Side-chain changes in a minibinder against a DUF2188 domain-containing protein

The target is a DUF2188 domain-containing protein from Luteibacter anthropi.

Target sequence: MSPIFIFYPEINGRSWRVLVSGGKKTEFAKEGQAVAFAMSSAETLKRRGRAVKVFKESLAGHWVQLPIPVSSTQLPLGG

Starting binder sequence: SLEYAGMSVAELVQEAEDMLGDLIELAKKYPHMRPQLREFKVQFRELRAAAKRSASAGVRRQAEKLLDDMEEYLMKHPAHPPPGSPAALAASQ

A model of the two together, with the target as the first chain:
């Protein structure tokens, strides 16, 4: 399983960080941007045949597994 | 588990190595994970040695168990140790 981690902002910081399997770290100003990047990264890993799960750090300091949406990307982009 | 169906023993060993590497990277931020990672490293070395000798169903189950144990660790353990726990005190020093 290839984990993706979304980190809650540190006390001295305001950025949400995403660690993708393979060591890539990317920062975002907003939670929604970090989650969207994590889900896009997860879809890429799934297309490569990898088992992937997304974990988000809560304010309480534990990992919460986020469900990965069933892809419908075979449909055209804009309706 | 169904998520590993269709993978060879060699592919499962590579998956375990990759996931262990991801946990090692995570432990740089969360040092309370280090004792458990030491145990996973031992288990991975044993798995790799067994897989060199055979691709048996027993070796396959060993690989899947290690992968499942690493996942279960993430699901059951906090990203930060609770305040006042032994791990929190060690991390603060």
């Amino acid at each position: 399983m290839s984990p993706i981690f979304i980190f809650y902002p540190e006390i001295n910081g305001r950025s949400w960080r995403v660690l993708v399997s393979g060591g890539k770290k990317t920062e975002f100003a907003k939670e929604g941007q970090a989650v969207a990047f994590a889900m896009s990264s997860a879809e890429t890993l799934k297309r490569r045949g990898r088992a992937v799960k997304v974990f988000k750090e809560s304010l309480a300091g534990h990992w919460v597994q986020l469900p990965i949406p069933v892809s419908s990307t075979q449909l055209p982009l804009g309706g | 588990s169904l998520e590993y169906a269709g993978m060879s023993v060699a592919e499962l060993v590579q998956e375990a190595e990759d996931m262990l590497g991801d946990l090692i990277e995570l432990a740089k931020k969360y040092p309370h994970m280090r004792p458990q990672l030491r145990e996973f490293k031992v288990q991975f070395r044993e798995l790799r040695a067994a897989a060199k000798r055979s691709a048996s169903a027993g070796v396959r189950r060993q690989a899947e168990k290690l992968l499942d144990d690493m996942e279960e660790y993430l699901m059951k353990h906090p990203a930060h140790p609770p305040p006042g726990s032994p791990a929190a005190l060690a991390a603060s020093q």

All structures here are predicted, and every outcome is computed from them rather than measured.

1. The first variant changes the binder's leucine 26 to valine and proline 78 to leucine. Leu26, in helix 1, lies against the target's Phe5, Phe7 and Trp63, while Pro78, in helix 3, only grazes Gly61, His62 and Trp63. The modelled interface improves greatly, and this variant becomes the incumbent, the best design so far. The pose shifts, Val26 keeps the two phenylalanines, and Leu78 settles against Trp63. Leucine plausibly covers that ring better than proline, though neither change is tested alone.

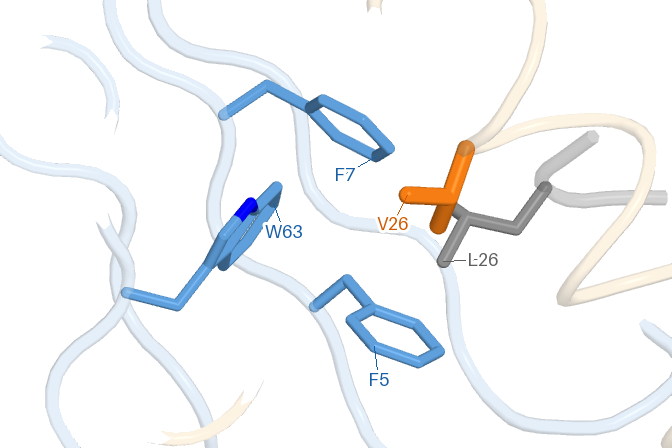
Leucine 26 to valine near the target's Phe5, Phe7 and Trp63, with the old side chain gray, the new one orange and target residues blue. The close-ups each come from a single predicted structure, whose polar contacts are dashed; the discussion ignores those that don't recur across predictions.

2. Histidine 80 changes to lysine and serine 92 to asparagine. His80, in a loop, touches the target's His62, Trp63 and Val64 and hydrogen-bonds to the Trp63 backbone; Ser92, in helix 4, has no lasting contact. The modelled interface is essentially unchanged, so the incumbent stays. Neither new residue holds on to the target, suggesting that the His80 contacts are dispensable.

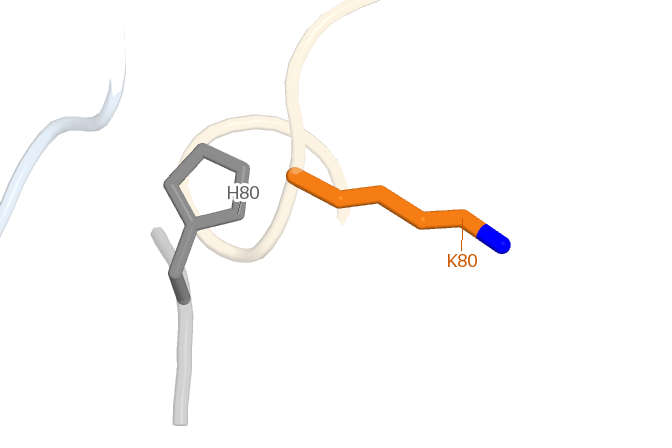
Histidine 80 to lysine, with the old binder superposed on the new pose and no target residue near enough to draw.

3. Tyrosine 4 becomes phenylalanine and aspartate 18 becomes alanine. The loop residue Tyr4 hydrogen-bonds to the backbone of the target's Met1, and Asp18, in helix 1, rests on Gly22. The pair is computed to be unfavorable and is discarded. Both replacements only brush the target, and the binder's His80 loses its backbone-to-backbone bond with the target's Trp63. Removing the tyrosine hydroxyl or the aspartate carboxylate could be responsible.

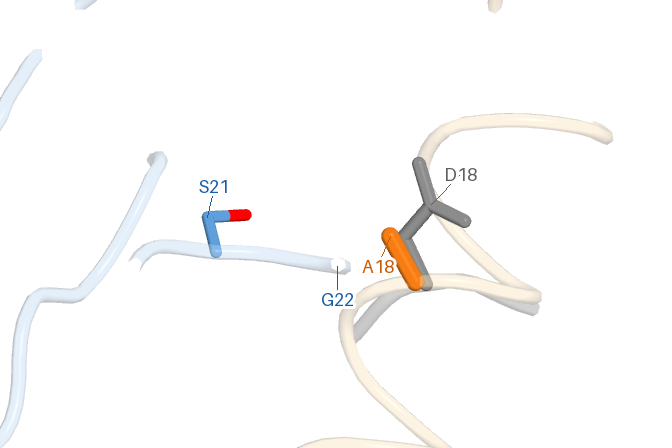
Aspartate 18 to alanine, beside the target's Ser21 and Gly22.

4. Glutamate 15, which forms a salt bridge from helix 1 to the target's Arg50, changes to tyrosine. The modelled interface improves, giving a new incumbent. Tyr15 lies against the target's Met1, Ser2 and Arg50 and hydrogen-bonds to the first two. A broad ring with a polar tip seems to suit this spot better than a charge, even though the binder's Tyr4 loses its bond to Met1 and its Glu71 loses a salt bridge to Lys53.

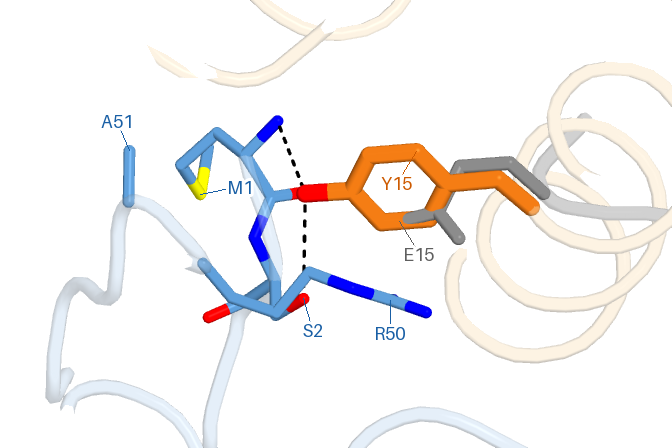
Glutamate 15 to tyrosine, among the target's Met1, Ser2, Arg50 and Ala51.

5. This variant changes aspartate 22 to asparagine and leucine 74 to phenylalanine. Asp22, in helix 1, touches the target's Ser21 and hydrogen-bonds to the backbone of Gly22 and Gly23; Leu74, in helix 3, sits against Pro3, Phe5 and Phe55. The modelled interface deteriorates sharply, and the incumbent stands. No reliable pose emerges, so new contacts cannot be assigned. Asparagine may accept backbone hydrogen bonds less well, or phenylalanine may crowd its site.

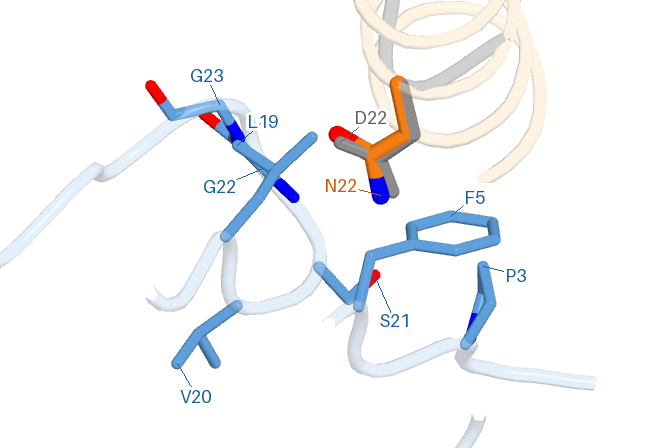
Aspartate 22 to asparagine, superposed on the earlier pose near the target's Phe5, Ser21, Gly22 and Gly23.

6. Leucine 67, a helix 3 residue with no persistent target contact, becomes phenylalanine. The change is computed to be neutral and is not kept. Phe67 just reaches the target's Met1, with which the binder's Glu71 and Met75 gain contacts. Meanwhile the binder's Glu3 leaves Ala51 and its Tyr15 loses a bond to the Ser2 backbone, so gains and losses may cancel.

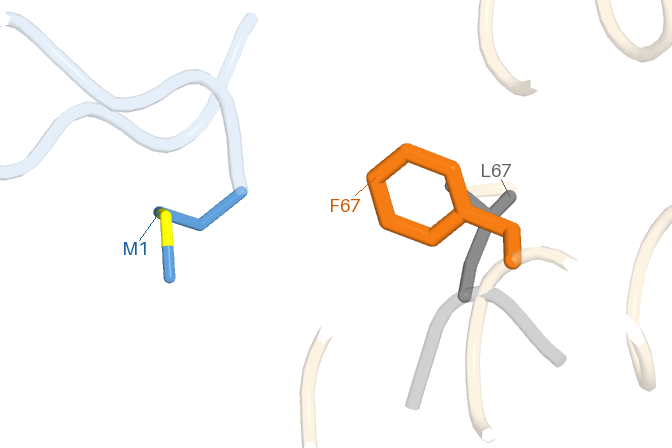
Leucine 67 to phenylalanine, near the target's Met1.

7. Glutamate 71, in helix 3 and resting against the target's Met1, changes to valine. This is computed to be strongly unfavorable, and the incumbent remains. Val71 still touches Met1, while the binder's Tyr15 slips off Ser2. These small differences hardly explain the result, but an acid may be preferred near the target's amino terminus and Lys53.

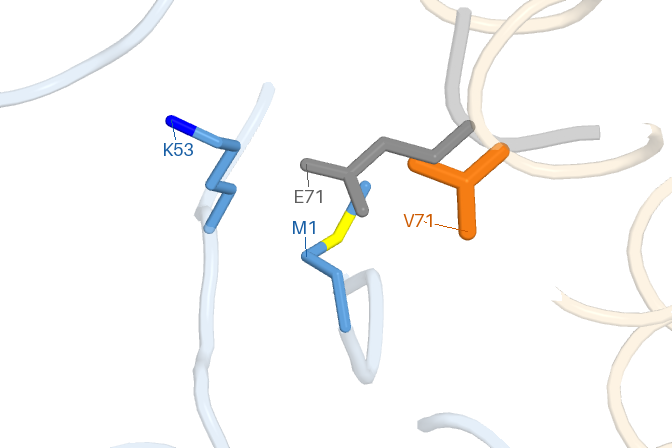
Glutamate 71 to valine, with the target's Met1 and Lys53.

8. Next, leucine 74, which meets the target's Pro3, Phe5 and Phe55, changes to glutamine. The modelled interface deteriorates severely, and the variant is dropped. The binder can no longer be placed with confidence. A polar amide on this nonpolar strand surface would probably give up water without finding hydrogen-bond partners.

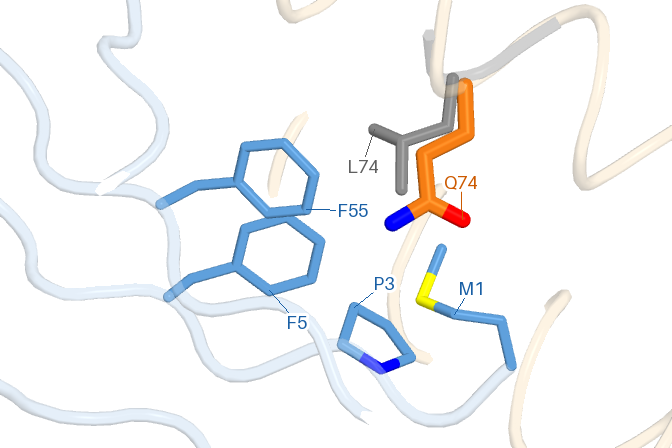
Leucine 74 to glutamine, with the target's Met1, Pro3, Phe5 and Phe55.

9. In the binder's loops, glutamate 3 becomes alanine and proline 82 becomes methionine. Glu3 touches the target's Ala51 and hydrogen-bonds to the backbone of Met1 and Ala51; Pro82 leans on His62. Together the changes are computed to be highly unfavorable and are set aside. Neither replacement stays in contact, and the binder's Tyr15 loses its packing against Ser2 and Arg50. Glu3 may anchor this edge, although losing the rigid proline could also matter.

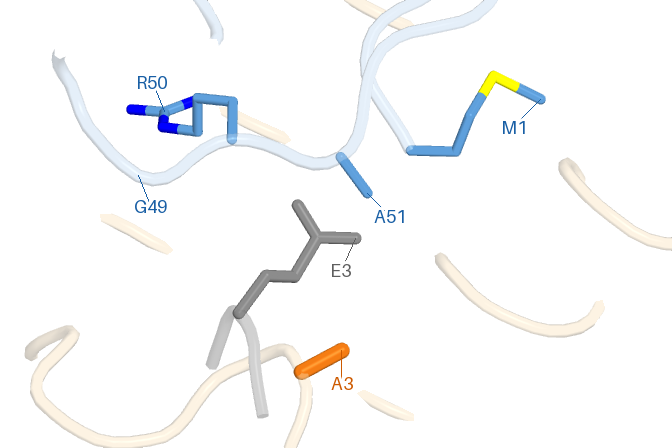
Glutamate 3 to alanine, near the target's Met1, Gly49, Arg50 and Ala51.

10. Glutamate 3 now changes to histidine, along with methionine 75 to threonine. Glu3 bonds to the target's Met1 and Ala51, and Met75, in helix 3, lies across Lys53 and Phe55. The modelled interface deteriorates, leaving the incumbent in place. His3 makes no lasting contact, Thr75 keeps methionine's partners, and the binder's Glu71 regains its salt bridge with Lys53. The lost Glu3 bonds are again a plausible cause, but the smaller threonine may contribute.

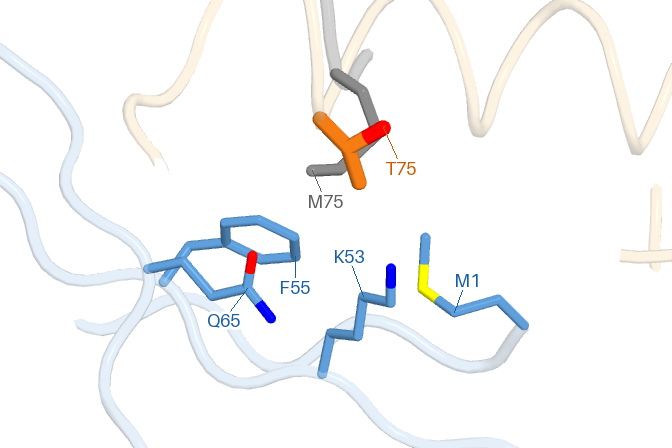
Methionine 75 to threonine, with the target's Met1, Lys53, Phe55 and Gln65.

11. Valine 26 returns to leucine, and leucine 67 changes to phenylalanine. Val26 touches the target's Phe5 and Phe7, whereas Leu67 has no regular partner. The combination is computed to be favorable and becomes the incumbent. Leu26 meets the same rings, Phe67 skims Met1, and the surrounding contacts shift as in variant 6. Since Phe67 alone is neutral, the gain likely comes from leucine covering the rings more fully, by itself or together with Phe67. This also points to Leu78 as the useful change in variant 1.

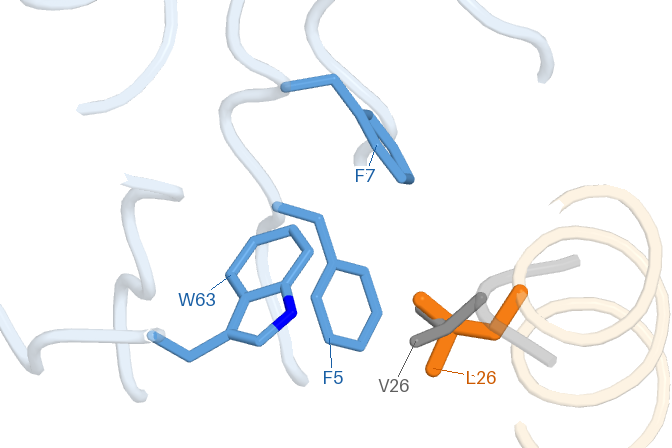
Valine 26 to leucine, beside the target's Phe5, Phe7 and Trp63.

12. Glutamate 71, which now both touches the target's Met1 and hydrogen-bonds to its backbone, becomes phenylalanine. The modelled interface deteriorates greatly, and the change is rejected. Phe71 keeps the packing but cannot make the bond, and the binder's Met75 leaves Met1. New contacts from the binder's Leu26 to Trp63 and Tyr30 to Gly61 apparently cannot make up for the missing carboxylate.

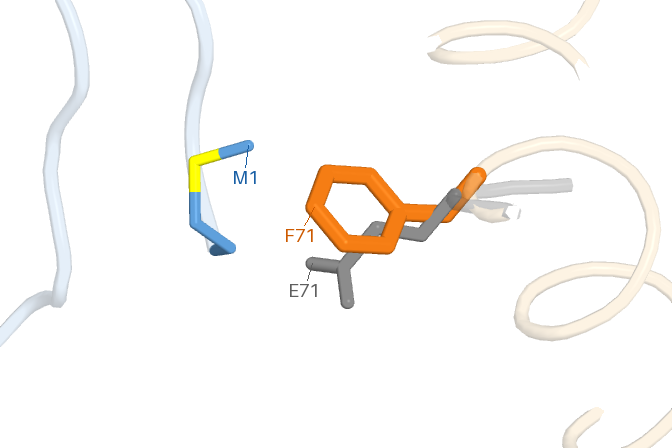
Glutamate 71 to phenylalanine, next to the target's Met1.

13. In helix 3, leucine 74 changes to isoleucine and leucine 78 to phenylalanine. Leu74 contacts the target's Pro3 and Phe5, and Leu78 contacts Phe5, Phe55 and Trp63. The variant is computed to be unfavorable, so both leucines stay. Ile74 trades Pro3 for Phe55, Phe78 keeps the same partners, and the binder's Asp22 loses its bond to Ser21 while gaining one to Gly23. Both replacements are hydrophobic, so shape at one or both positions is the likely difficulty.

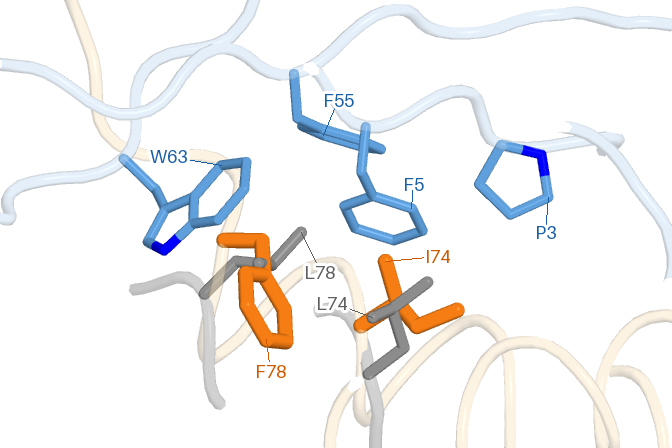
Leucine 78 to phenylalanine and leucine 74 to isoleucine, against the target's Pro3, Phe5, Phe55 and Trp63.

14. Glutamate 71, bonded to the backbone of the target's Met1, changes to tyrosine. The result is computed to be very unfavorable, and the incumbent holds. Tyr71 touches Met1 and hydrogen-bonds to Lys53, but the backbone bond disappears, and the binder's Met75 and Ala87 lose Met1 and His62, respectively. A hydroxyl on a bulky ring seems a poor substitute for the acid.

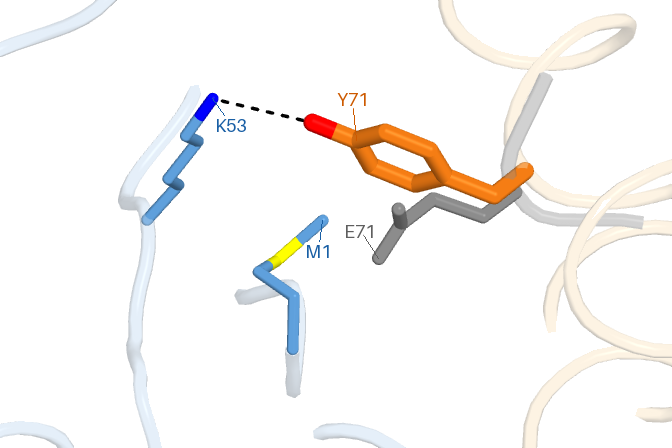
Glutamate 71 to tyrosine, with the target's Met1 and Lys53.

15. Proline 86, in helix 4 and only grazing the target's Ala60, becomes valine. The modelled interface holds about level, and the change is not carried forward. Val86 lightly brushes Ala60 and Gly61, probably too peripheral a contact to matter.

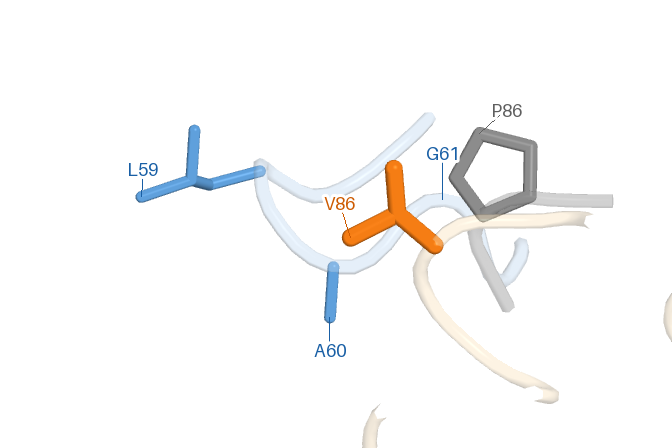
Proline 86 to valine, near the target's Leu59, Ala60 and Gly61.

16. In helix 1, tyrosine 15 changes to arginine and lysine 29 to glutamate. Tyr15 bonds to the target's Met1 backbone and lies against Arg50; Lys29 forms a salt bridge with Glu57. The modelled interface deteriorates, and neither change is kept. Arg15 loses the bond and puts positive charge beside Arg50. Glu29 touches Phe7 and pairs with the target's Arg17 and Lys25, but sits close to its Glu10. Repulsion at either site may outweigh the new salt bridges.

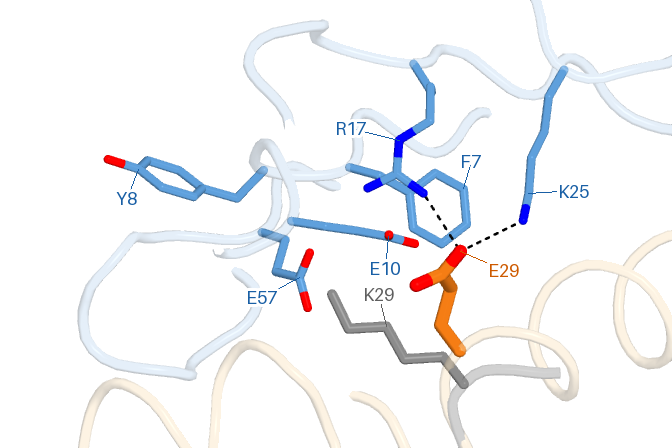
Lysine 29 to glutamate, among the target's Phe7, Glu10, Arg17, Lys25 and Glu57.

17. Glutamate 71 to valine is tried again, now in a design where the glutamate bonds to the target's Met1 backbone. It is computed to be unfavorable, though less severely than before, and the incumbent stays. Val71 touches Met1 without the bond, and the binder's Met75 and Ala87 lose Met1 and His62. Small or large, every uncharged replacement tried here fares worse, which suggests that the carboxylate matters.

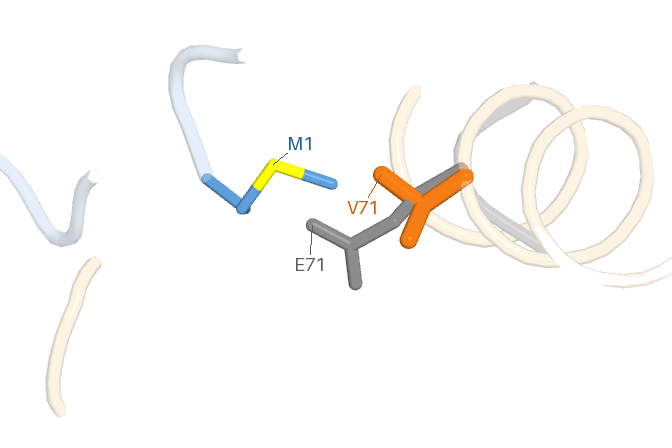
Glutamate 71 to valine, beside the target's Met1.

18. Leucine 74 becomes methionine and alanine 87 becomes serine. Leu74 rests on the target's Pro3 and Phe5, while Ala87, in helix 4, touches His62 and bonds backbone to backbone with Ala60. The pair is computed to be neutral, and the incumbent is retained. Met74 keeps leucine's partners and adds Met1; Ser87 moves to Gly61 and hydrogen-bonds to Glu57. Flexible, nonpolar methionine appears able to fill leucine's place, unless the two changes offset each other.

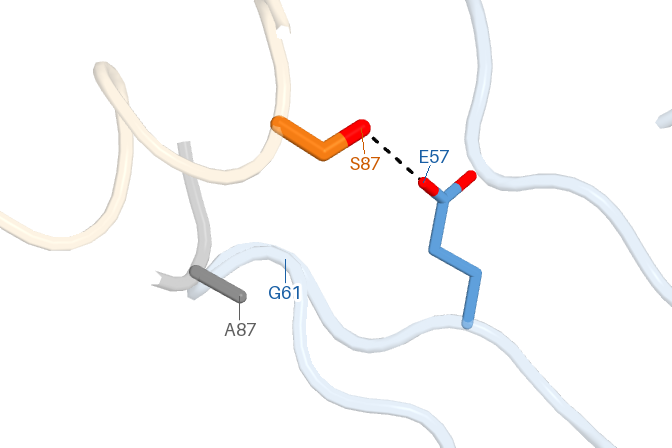
Alanine 87 to serine, with the old binder superposed on the new pose near the target's Glu57 and Gly61.

The best design overall is variant 11, whose modelled interface is confidently predicted and greatly improved over the start. It carries glutamate 15 to tyrosine, leucine 67 to phenylalanine and proline 78 to leucine.

Final binder sequence: SLEYAGMSVAELVQYAEDMLGDLIELAKKYPHMRPQLREFKVQFRELRAAAKRSASAGVRRQAEKLFDDMEEYLMKHLAHPPPGSPAALAASQ

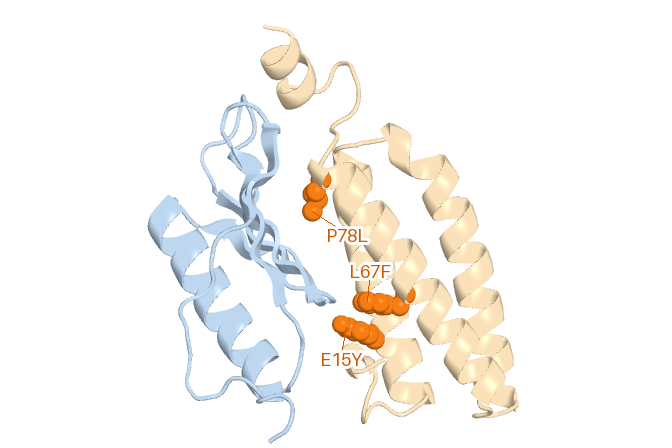
The final complex, with the target pale blue, the binder pale orange and side chains that differ from the start as orange spheres.

The predictions favor a binder that covers the target's nonpolar strand surface of Pro3, Phe5, Phe7, Phe55 and Trp63 with leucines at positions 26, 74 and 78, assisted by Met75. Methionine appears tolerated at 74, but glutamine is strongly disfavored. Phenylalanine or isoleucine at 74 and phenylalanine at 78 also look risky, although they are tested only in pairs.

Around that core, the predictions favor glutamate at binder position 71 and tyrosine at 15, both bonding to the target's Met1 backbone, with the tyrosine also lying against Arg50. Paired changes give weaker support for keeping Glu3 by the target's Met1, Asp22 by its Ser21 and Gly22, and Lys29 opposite its Glu57. Binder positions 80, 86 and 92 seem permissive. The changes to avoid are those that put a polar group on the hydrophobic patch, replace Glu71 with a nonpolar or aromatic residue, or bring like charges together.